Designing a minibinder against a Corynebacterium Lsr2 family protein

An exposed β-strand poses an awkward chemical problem: its backbone needs hydrogen-bond partners in the right register, while its side chains present a mixture of charged, polar and greasy surfaces. Such a strand formed most of the site on this target, an Lsr2 family protein from Corynebacterium. The structures, and every gain, loss or tie described here, were computed rather than measured.

Target sequence: MARREITQFYDDLDNQLIGEDELEVVRFSVNGRSYLMDLSRDNARRFHEAIAPFVEAAHAAPDAESPQVDPRKVREWAQKQGHDVARRGKIPQNIIDAYNAAH

Starting binder, 77 residues: GSEVNFVVDVERRPNGRYTVSITFDDDREPDRFIVRGTFRQIREGRESFLRALAEYGLERNAEEIYELVLRRIEALQ

This is the structural model for those sequences.
Amino acid sequence: MARREITQFYDDLDNQLIGEDELEVVRFSVNGRSYLMDLSRDNARRFHEAIAPFVEAAHAAPDAESPQVDPRKVREWAQKQGHDVARRGKIPQNIIDAYNAAH
Amino acid sequence: GSEVNFVVDVERRPNGRYTVSITFDDDREPDRFIVRGTFRQIREGRESFLRALAEYGLERNAEEIYELVLRRIEALQ
Repeated sequence: MARREITQFYDDLDNQLIGEDELEVVRFSVNGRSYLMDLSRDNARRFHEAIAPFVEAAHAAPDAESPQVDPRKVREWAQKQGHDVARRGKIPQNIIDAYNAAH
Repeated sequence: GSEVNFVVDVERRPNGRYTVSITFDDDREPDRFIVRGTFRQIREGRESFLRALAEYGLERNAEEIYELVLRRIEALQ
């Protein structure tokens, strides 16, 4: 006797049940508060399209959890590793990530 | 017609979400139907709930199942 199980999720935007294969979980944050939504594939696309103009207009910020990395230490380390890092301005995120991975 | 026996189990999850499990003791497919959502979504999403059950052959029982689900969640409030 074969067991048969179907799981359905309520879509958080339109309250329609969607199948497991259509579910996309979308995470986002606004001013440091994080949210999760269970969305259909179509509603997830609608969300991303709706925020795209704001994302395109925005400038990048550090991750909320990143934070208290002393830029001087990161630059000093990066220069010792042979990375071409400017003396001033923003440190590229890939350099910060590499520093954090090594420390 | 024939009567369908089913068991409704409701489990509260974090963030006000529920997992509703409806298990059937006959040879239907599916023999277990799971719905996940908040109480508000389930209460306000009656038509989608009934439609999903009907799609799997449960139209005659759908209202009975739905009302029992609501009452089980209400008992957990």

In the starting model, the binder's third strand paired with the target's backbone from R4 to Y10, and its first helix lay against target Y10 and N15 through L17. Each candidate was built from the best design so far, the baseline, and compared with it.

1. Swapping P to E at position 30, in the binder's third strand, gave a large predicted loss. Proline had packed against target E5 and I6, whereas glutamate only grazed R3 and R4. The binder shifted, and target R4 lost its salt bridge to binder E29 and its backbone pairing with binder D31. New bonds elsewhere apparently did not compensate.

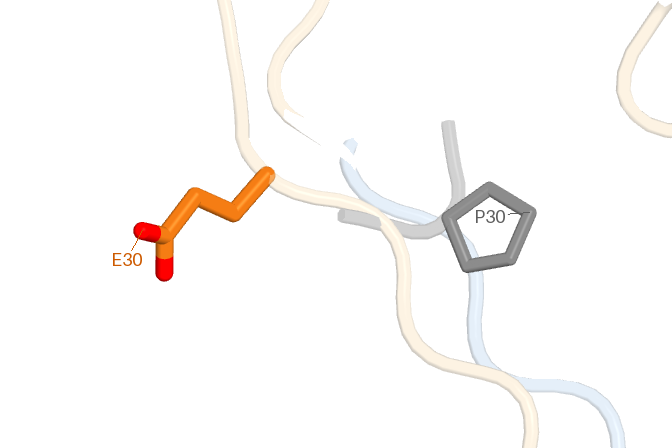
P to E at position 30, with the old binder overlaid on the new pose and no target residue near enough to draw; close-ups show old side chains in gray, new ones in orange and target residues in blue. Each close-up shows one of several predicted models, with close polar atoms joined by dashes; the description keeps to bonds found in a majority of the models.

2. E to N at position 44, in the first helix, produced a predicted gain and became the baseline. Both side chains only brushed target N15. Nearby, binder Q41 gained packing on target D12 and a hydrogen bond to D38, though some other contacts lapsed. Removing a negative charge near those aspartates may have helped, but the direct contacts did not explain the gain.

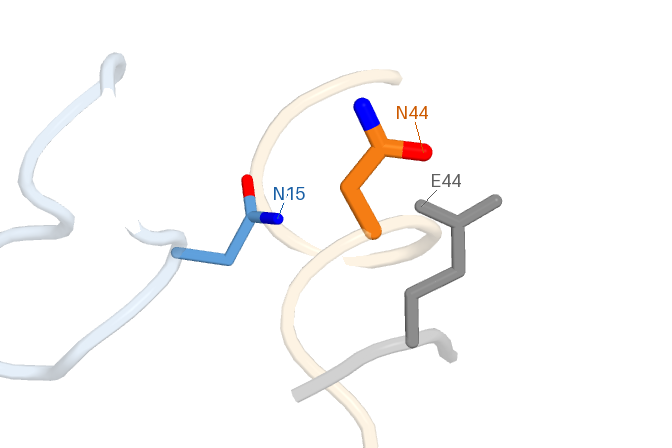
E to N at position 44, beside target N15.

3. Three strand swaps, E to K at position 29, F to M at 33 and I to L at 34, together brought a predicted loss. Leucine kept the backbone bonds to target I6 and Q8. Methionine, however, touched Q8 only lightly where phenylalanine had packed, and lysine lost glutamate's faint contact with target A2 through R4. No single swap could be blamed.

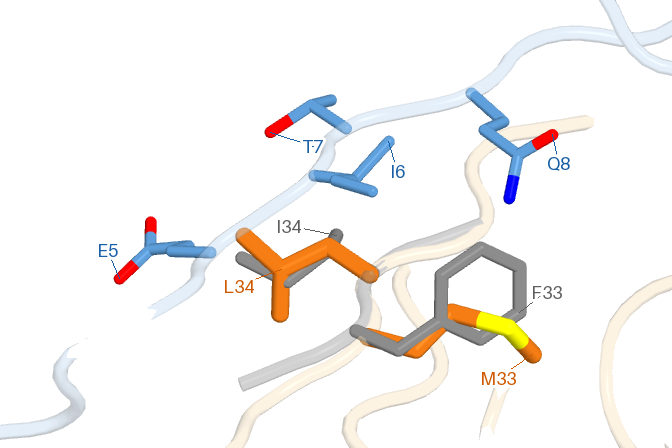
I to L at position 34 and F to M at 33, with target E5 through Q8.

4. With Q to N at position 41, the predicted loss was large. This helix glutamine had packed on target Y10 and D12 and hydrogen-bonded to D12 and D38. Asparagine offers the same amide with a shorter reach, and in this background no reliable complex emerged.

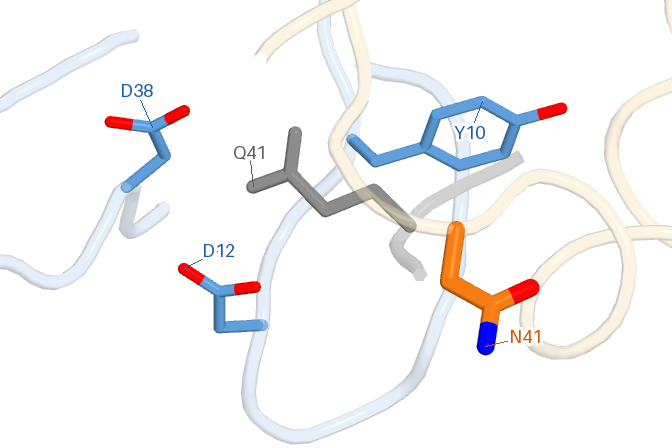
Q to N at position 41, overlaid on the baseline pose with target Y10, D12 and D38.

5. The next candidate combined P to R at position 30, D to I at 31 and Q to N at 41, for a predicted gain that made it the baseline. Binder R30 formed backbone hydrogen bonds with target A2 and R4, where proline had simply packed on R3. Binder I31, like the aspartate, made only glancing contact. Binder N41 packed on target Y10 and bonded to D12 and N15, while binder R17 gained a salt bridge to D12. Since N41 alone had fared badly, its effect evidently depended on the strand swaps. Extended pairing was a plausible benefit, although a backbone NH at position 30 had not been enough with glutamate.

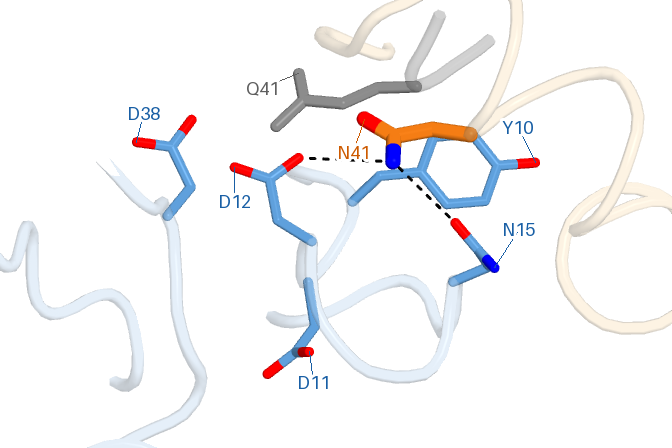
Q to N at position 41, with target Y10, D11, D12, N15 and D38.

6. A large predicted loss followed E to D at position 29, I to D at 31 and A to L at 52. Binder E29 had formed a salt bridge with target R4, I31 had skimmed R4 and I6, and helix residue A52 had skimmed Q8 and L17. The candidate had no dependable placement, so the effects of altered strand chemistry and added helix bulk could not be separated.

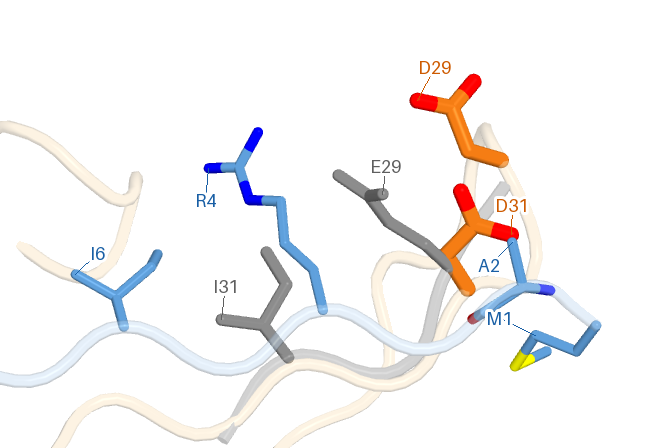
E to D at position 29 and I to D at 31, overlaid on the baseline pose with target M1, A2, R4 and I6.

7. I to V at position 42 made no appreciable difference to the prediction, and the baseline stayed. Both helix residues packed on target Y10, suggesting that the ring did not need isoleucine's extra carbon.

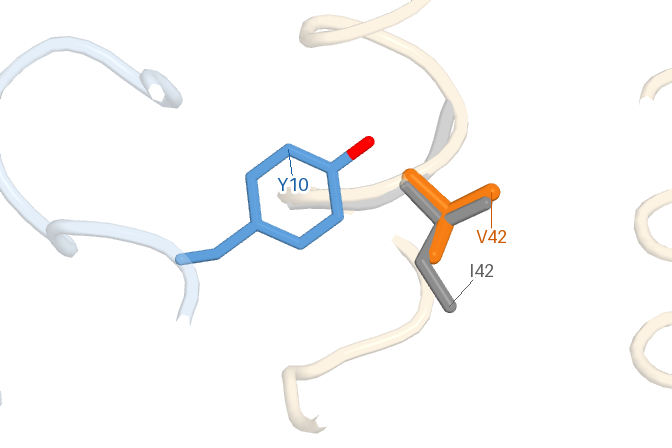
I to V at position 42, beside target Y10.

8. For I to T at position 34, the prediction was a tie. Threonine gave up packing on target E5 but kept T7 and the backbone bonds to I6 and Q8. Both residues are β-branched and suit a strand.

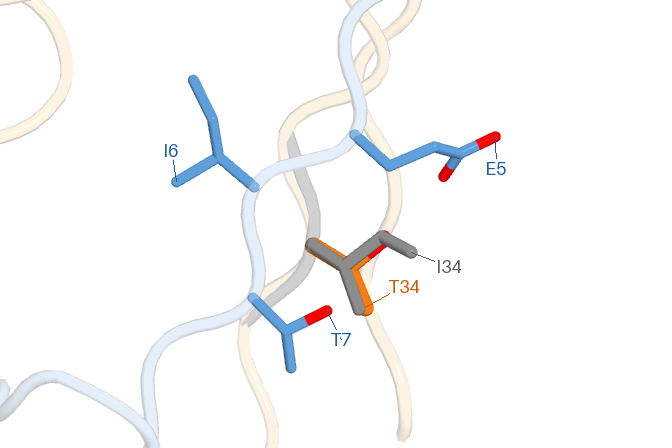
I to T at position 34, with target E5, I6 and T7.

9. G to K at position 45 caused a large predicted loss. The helix backbone still bonded to target Y10, and lysine added packing on Y10 and N15. But binder V35 lost target L17, N41 lost its bond to D12, and N44 lost N15. A long side chain here probably crowded its neighbours out of position.

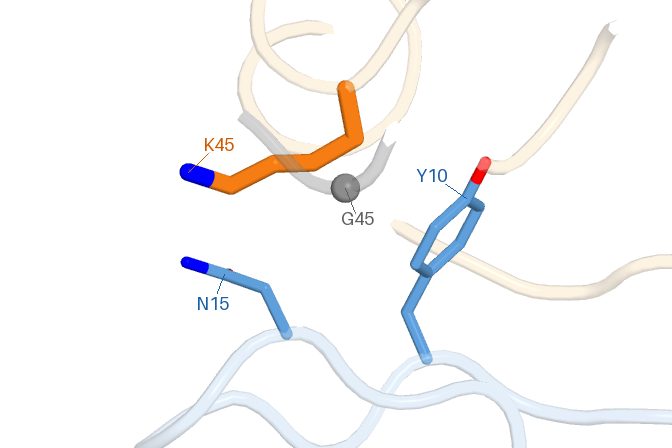
G to K at position 45, with target Y10 and N15.

10. E to W at position 29 was neutral in the prediction. Tryptophan packed along target A2, R3 and R4 but gave up the salt bridge to R4. Either broader packing offset the charge pair, or this end of the strand asked little of its side chain.

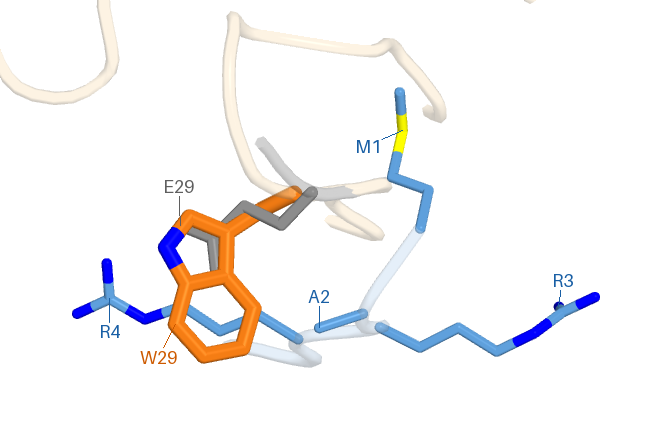
E to W at position 29, with target M1 through R4.

11. Changing F to M at position 49 left the prediction about level. In the helix, phenylalanine had only brushed target Y10 and L17, while flexible methionine packed on Y10. The closer contact brought no evident advantage.

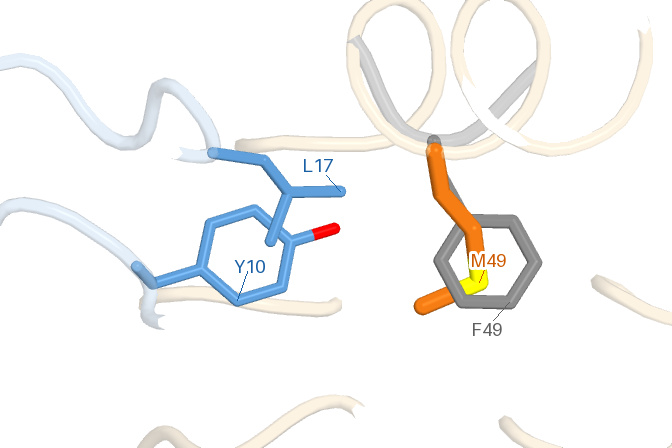
F to M at position 49, with target Y10 and L17.

12. Together, I to V at position 31, I to T at 34 and N to E at 44 gave a large predicted loss. The strand slipped register: binder T34 paired with target R4 and I6 instead of I6 and Q8, and V31 packed on A2 and R4. Binder E44 bonded to target N15 and Q16, but R30 lost its pairing with R4. Threonine alone had been tolerated, which pointed to the other swaps or the combination.

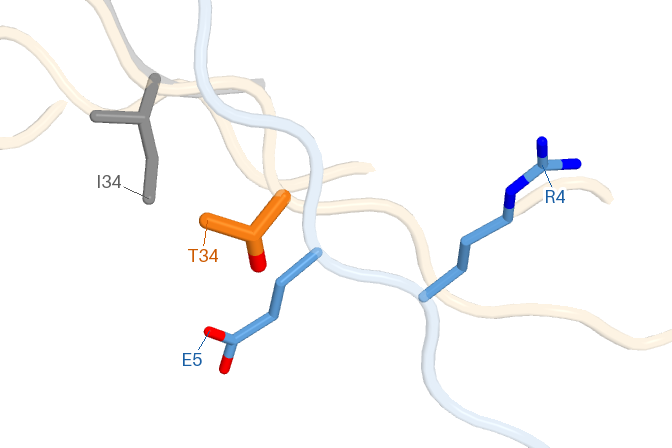
I to T at position 34, with the old binder overlaid on the new pose beside target R4 and E5.

13. R to P at position 30, N to Q at 41 and I to L at 42 amounted to a large predicted loss. Proline, which has no backbone NH, kept the bond to target R4 but lost A2. Binder Q41 and L42 still packed on target Y10, but N44 lost N15, and binder R32 came close to the like-charged target R3. Any of these could have contributed.

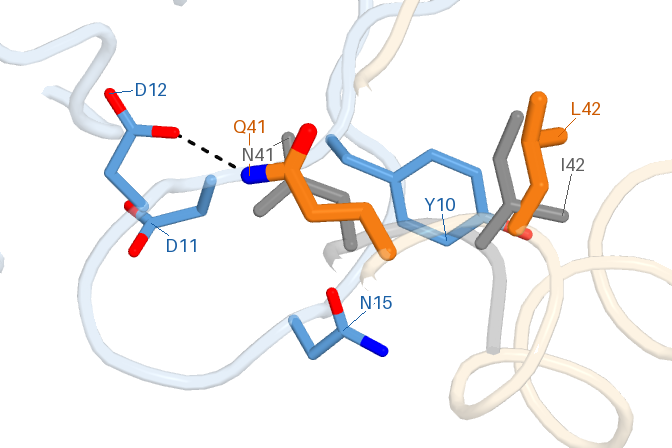
N to Q at position 41 and I to L at 42, with target Y10, D11, D12 and N15.

14. The swap of N to T at position 44 led to a large predicted loss. Asparagine had packed on target N15, and with threonine no convincing complex formed. β-branching may have suited this helix poorly. Merely being uncharged was not sufficient.

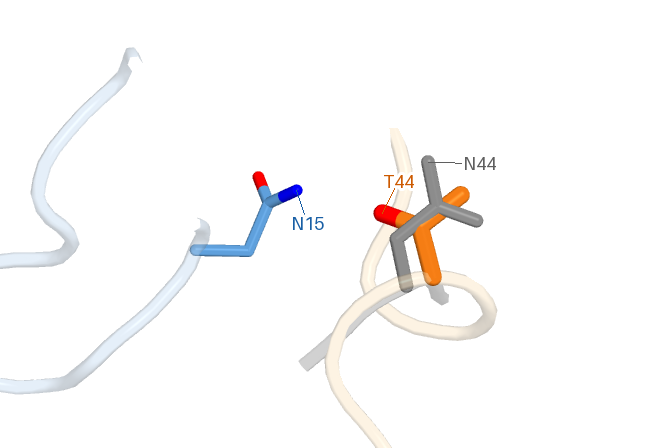
N to T at position 44, overlaid on the baseline pose with target N15.

15. R to H at position 40 had no clear predicted effect. Arginine had only grazed target D12 and N15, and histidine grazed N15, consistent with a helix position on the rim of the interface.

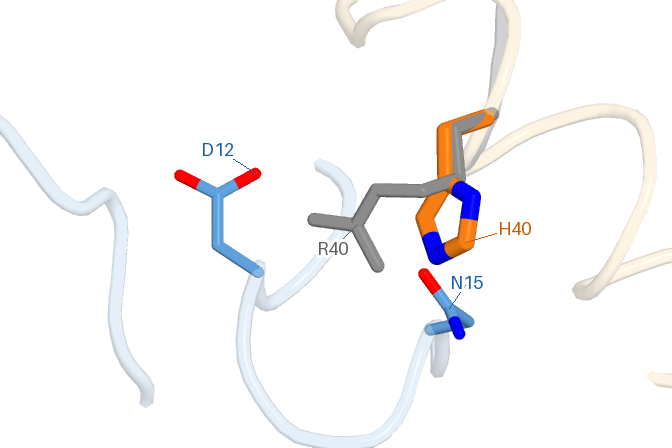
R to H at position 40, with target D12 and N15.

16. Combining F to L at position 33, I to T at 34 and R to K at 36 brought a large predicted loss. Binder F33 had packed on target I6 and Q8, I34 had paired with both, and R36 had paired with Q8 and Y10 while lying against F9. The new binding mode was unresolved. Losing the aromatic ring or the guanidinium group may have mattered, but neither was tested alone.

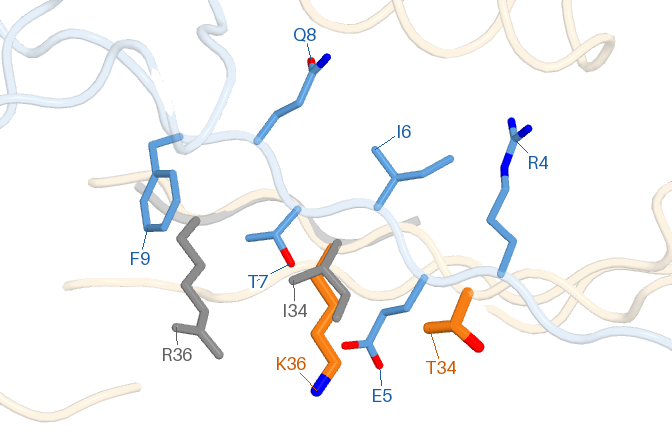
R to K at position 36 and I to T at 34, overlaid on the baseline pose with target R4 through F9.

17. I to H at position 34 came out even in the prediction. Histidine preserved the packing and backbone pairing and added a hydrogen bond to target E5, while binder R32 lost its salt bridge to E5. One polar partner seemed to replace another.

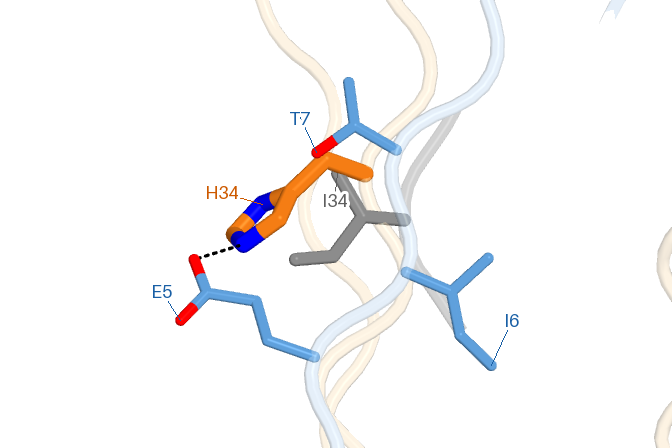
I to H at position 34, with target E5, I6 and T7.

18. R to K at position 17, V to M at 35 and N to P at 44 resulted in a large predicted loss, with no trustworthy placement. From the second strand, binder R17 had formed salt bridges with target D12 and D38. Binder V35 had packed on target Y10 and L17, and N44 on N15. Proline could have disrupted the helix, though the other swaps also altered existing contacts.

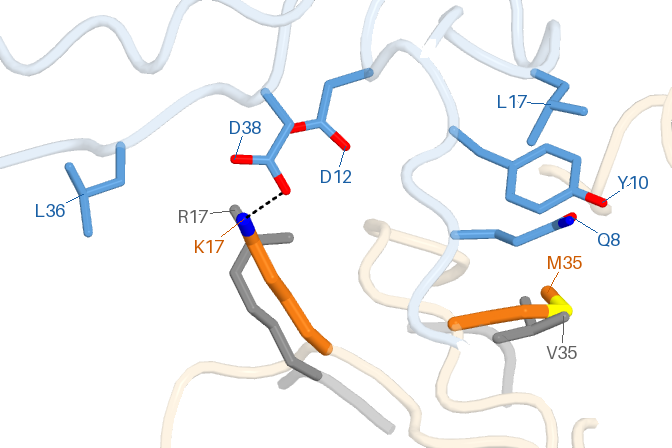
V to M at position 35 and R to K at 17, with target Q8, Y10, D12, L17, L36 and D38.

The best design was candidate 5, a large predicted gain over the start, with a confidently modelled interface. It carried P to R at position 30, D to I at 31, Q to N at 41 and E to N at 44.

Final sequence: GSEVNFVVDVERRPNGRYTVSITFDDDRERIRFIVRGTFRNIRNGRESFLRALAEYGLERNAEEIYELVLRRIEALQ

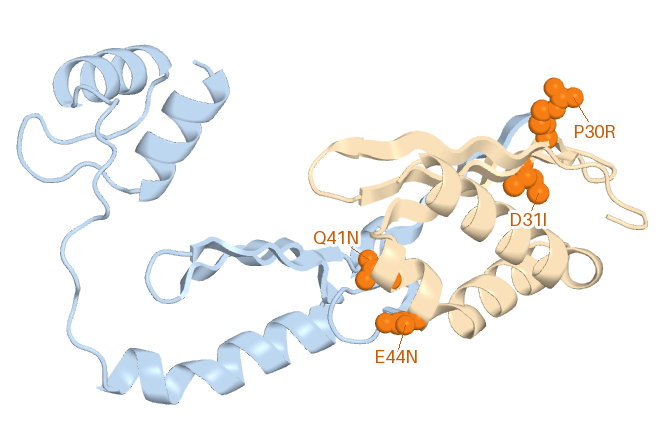
The final complex, with the target in pale blue, the binder in pale orange and side chains that differ from the start as orange spheres.

Against this target, the predictions favored a strand held in register, with binder positions 30, 32, 34 and 36 pairing along target A2 through Y10. Position 34 accepted isoleucine, threonine or histidine, and positions 29, 40 and 49 also had some latitude. Target Y10 was covered by the aliphatic binder V35 and I42, with valine equally acceptable at 42, while binder F33 and Y56 packed on target I6. Binder R17 and N41 supplied a positive charge and an amide near target D12, though N41 was favored only alongside R30 and I31. The case for keeping R17, F33, V35 and R36 rested on their contacts and on grouped swaps.

In the helix, the models preferred asparagine at 44 and glycine at 45. They argued against threonine or glutamate at 44, a long side chain such as lysine at 45, glutamate at 30, and any added contact that came at the cost of strand register or the network around target Y10, D12 and N15.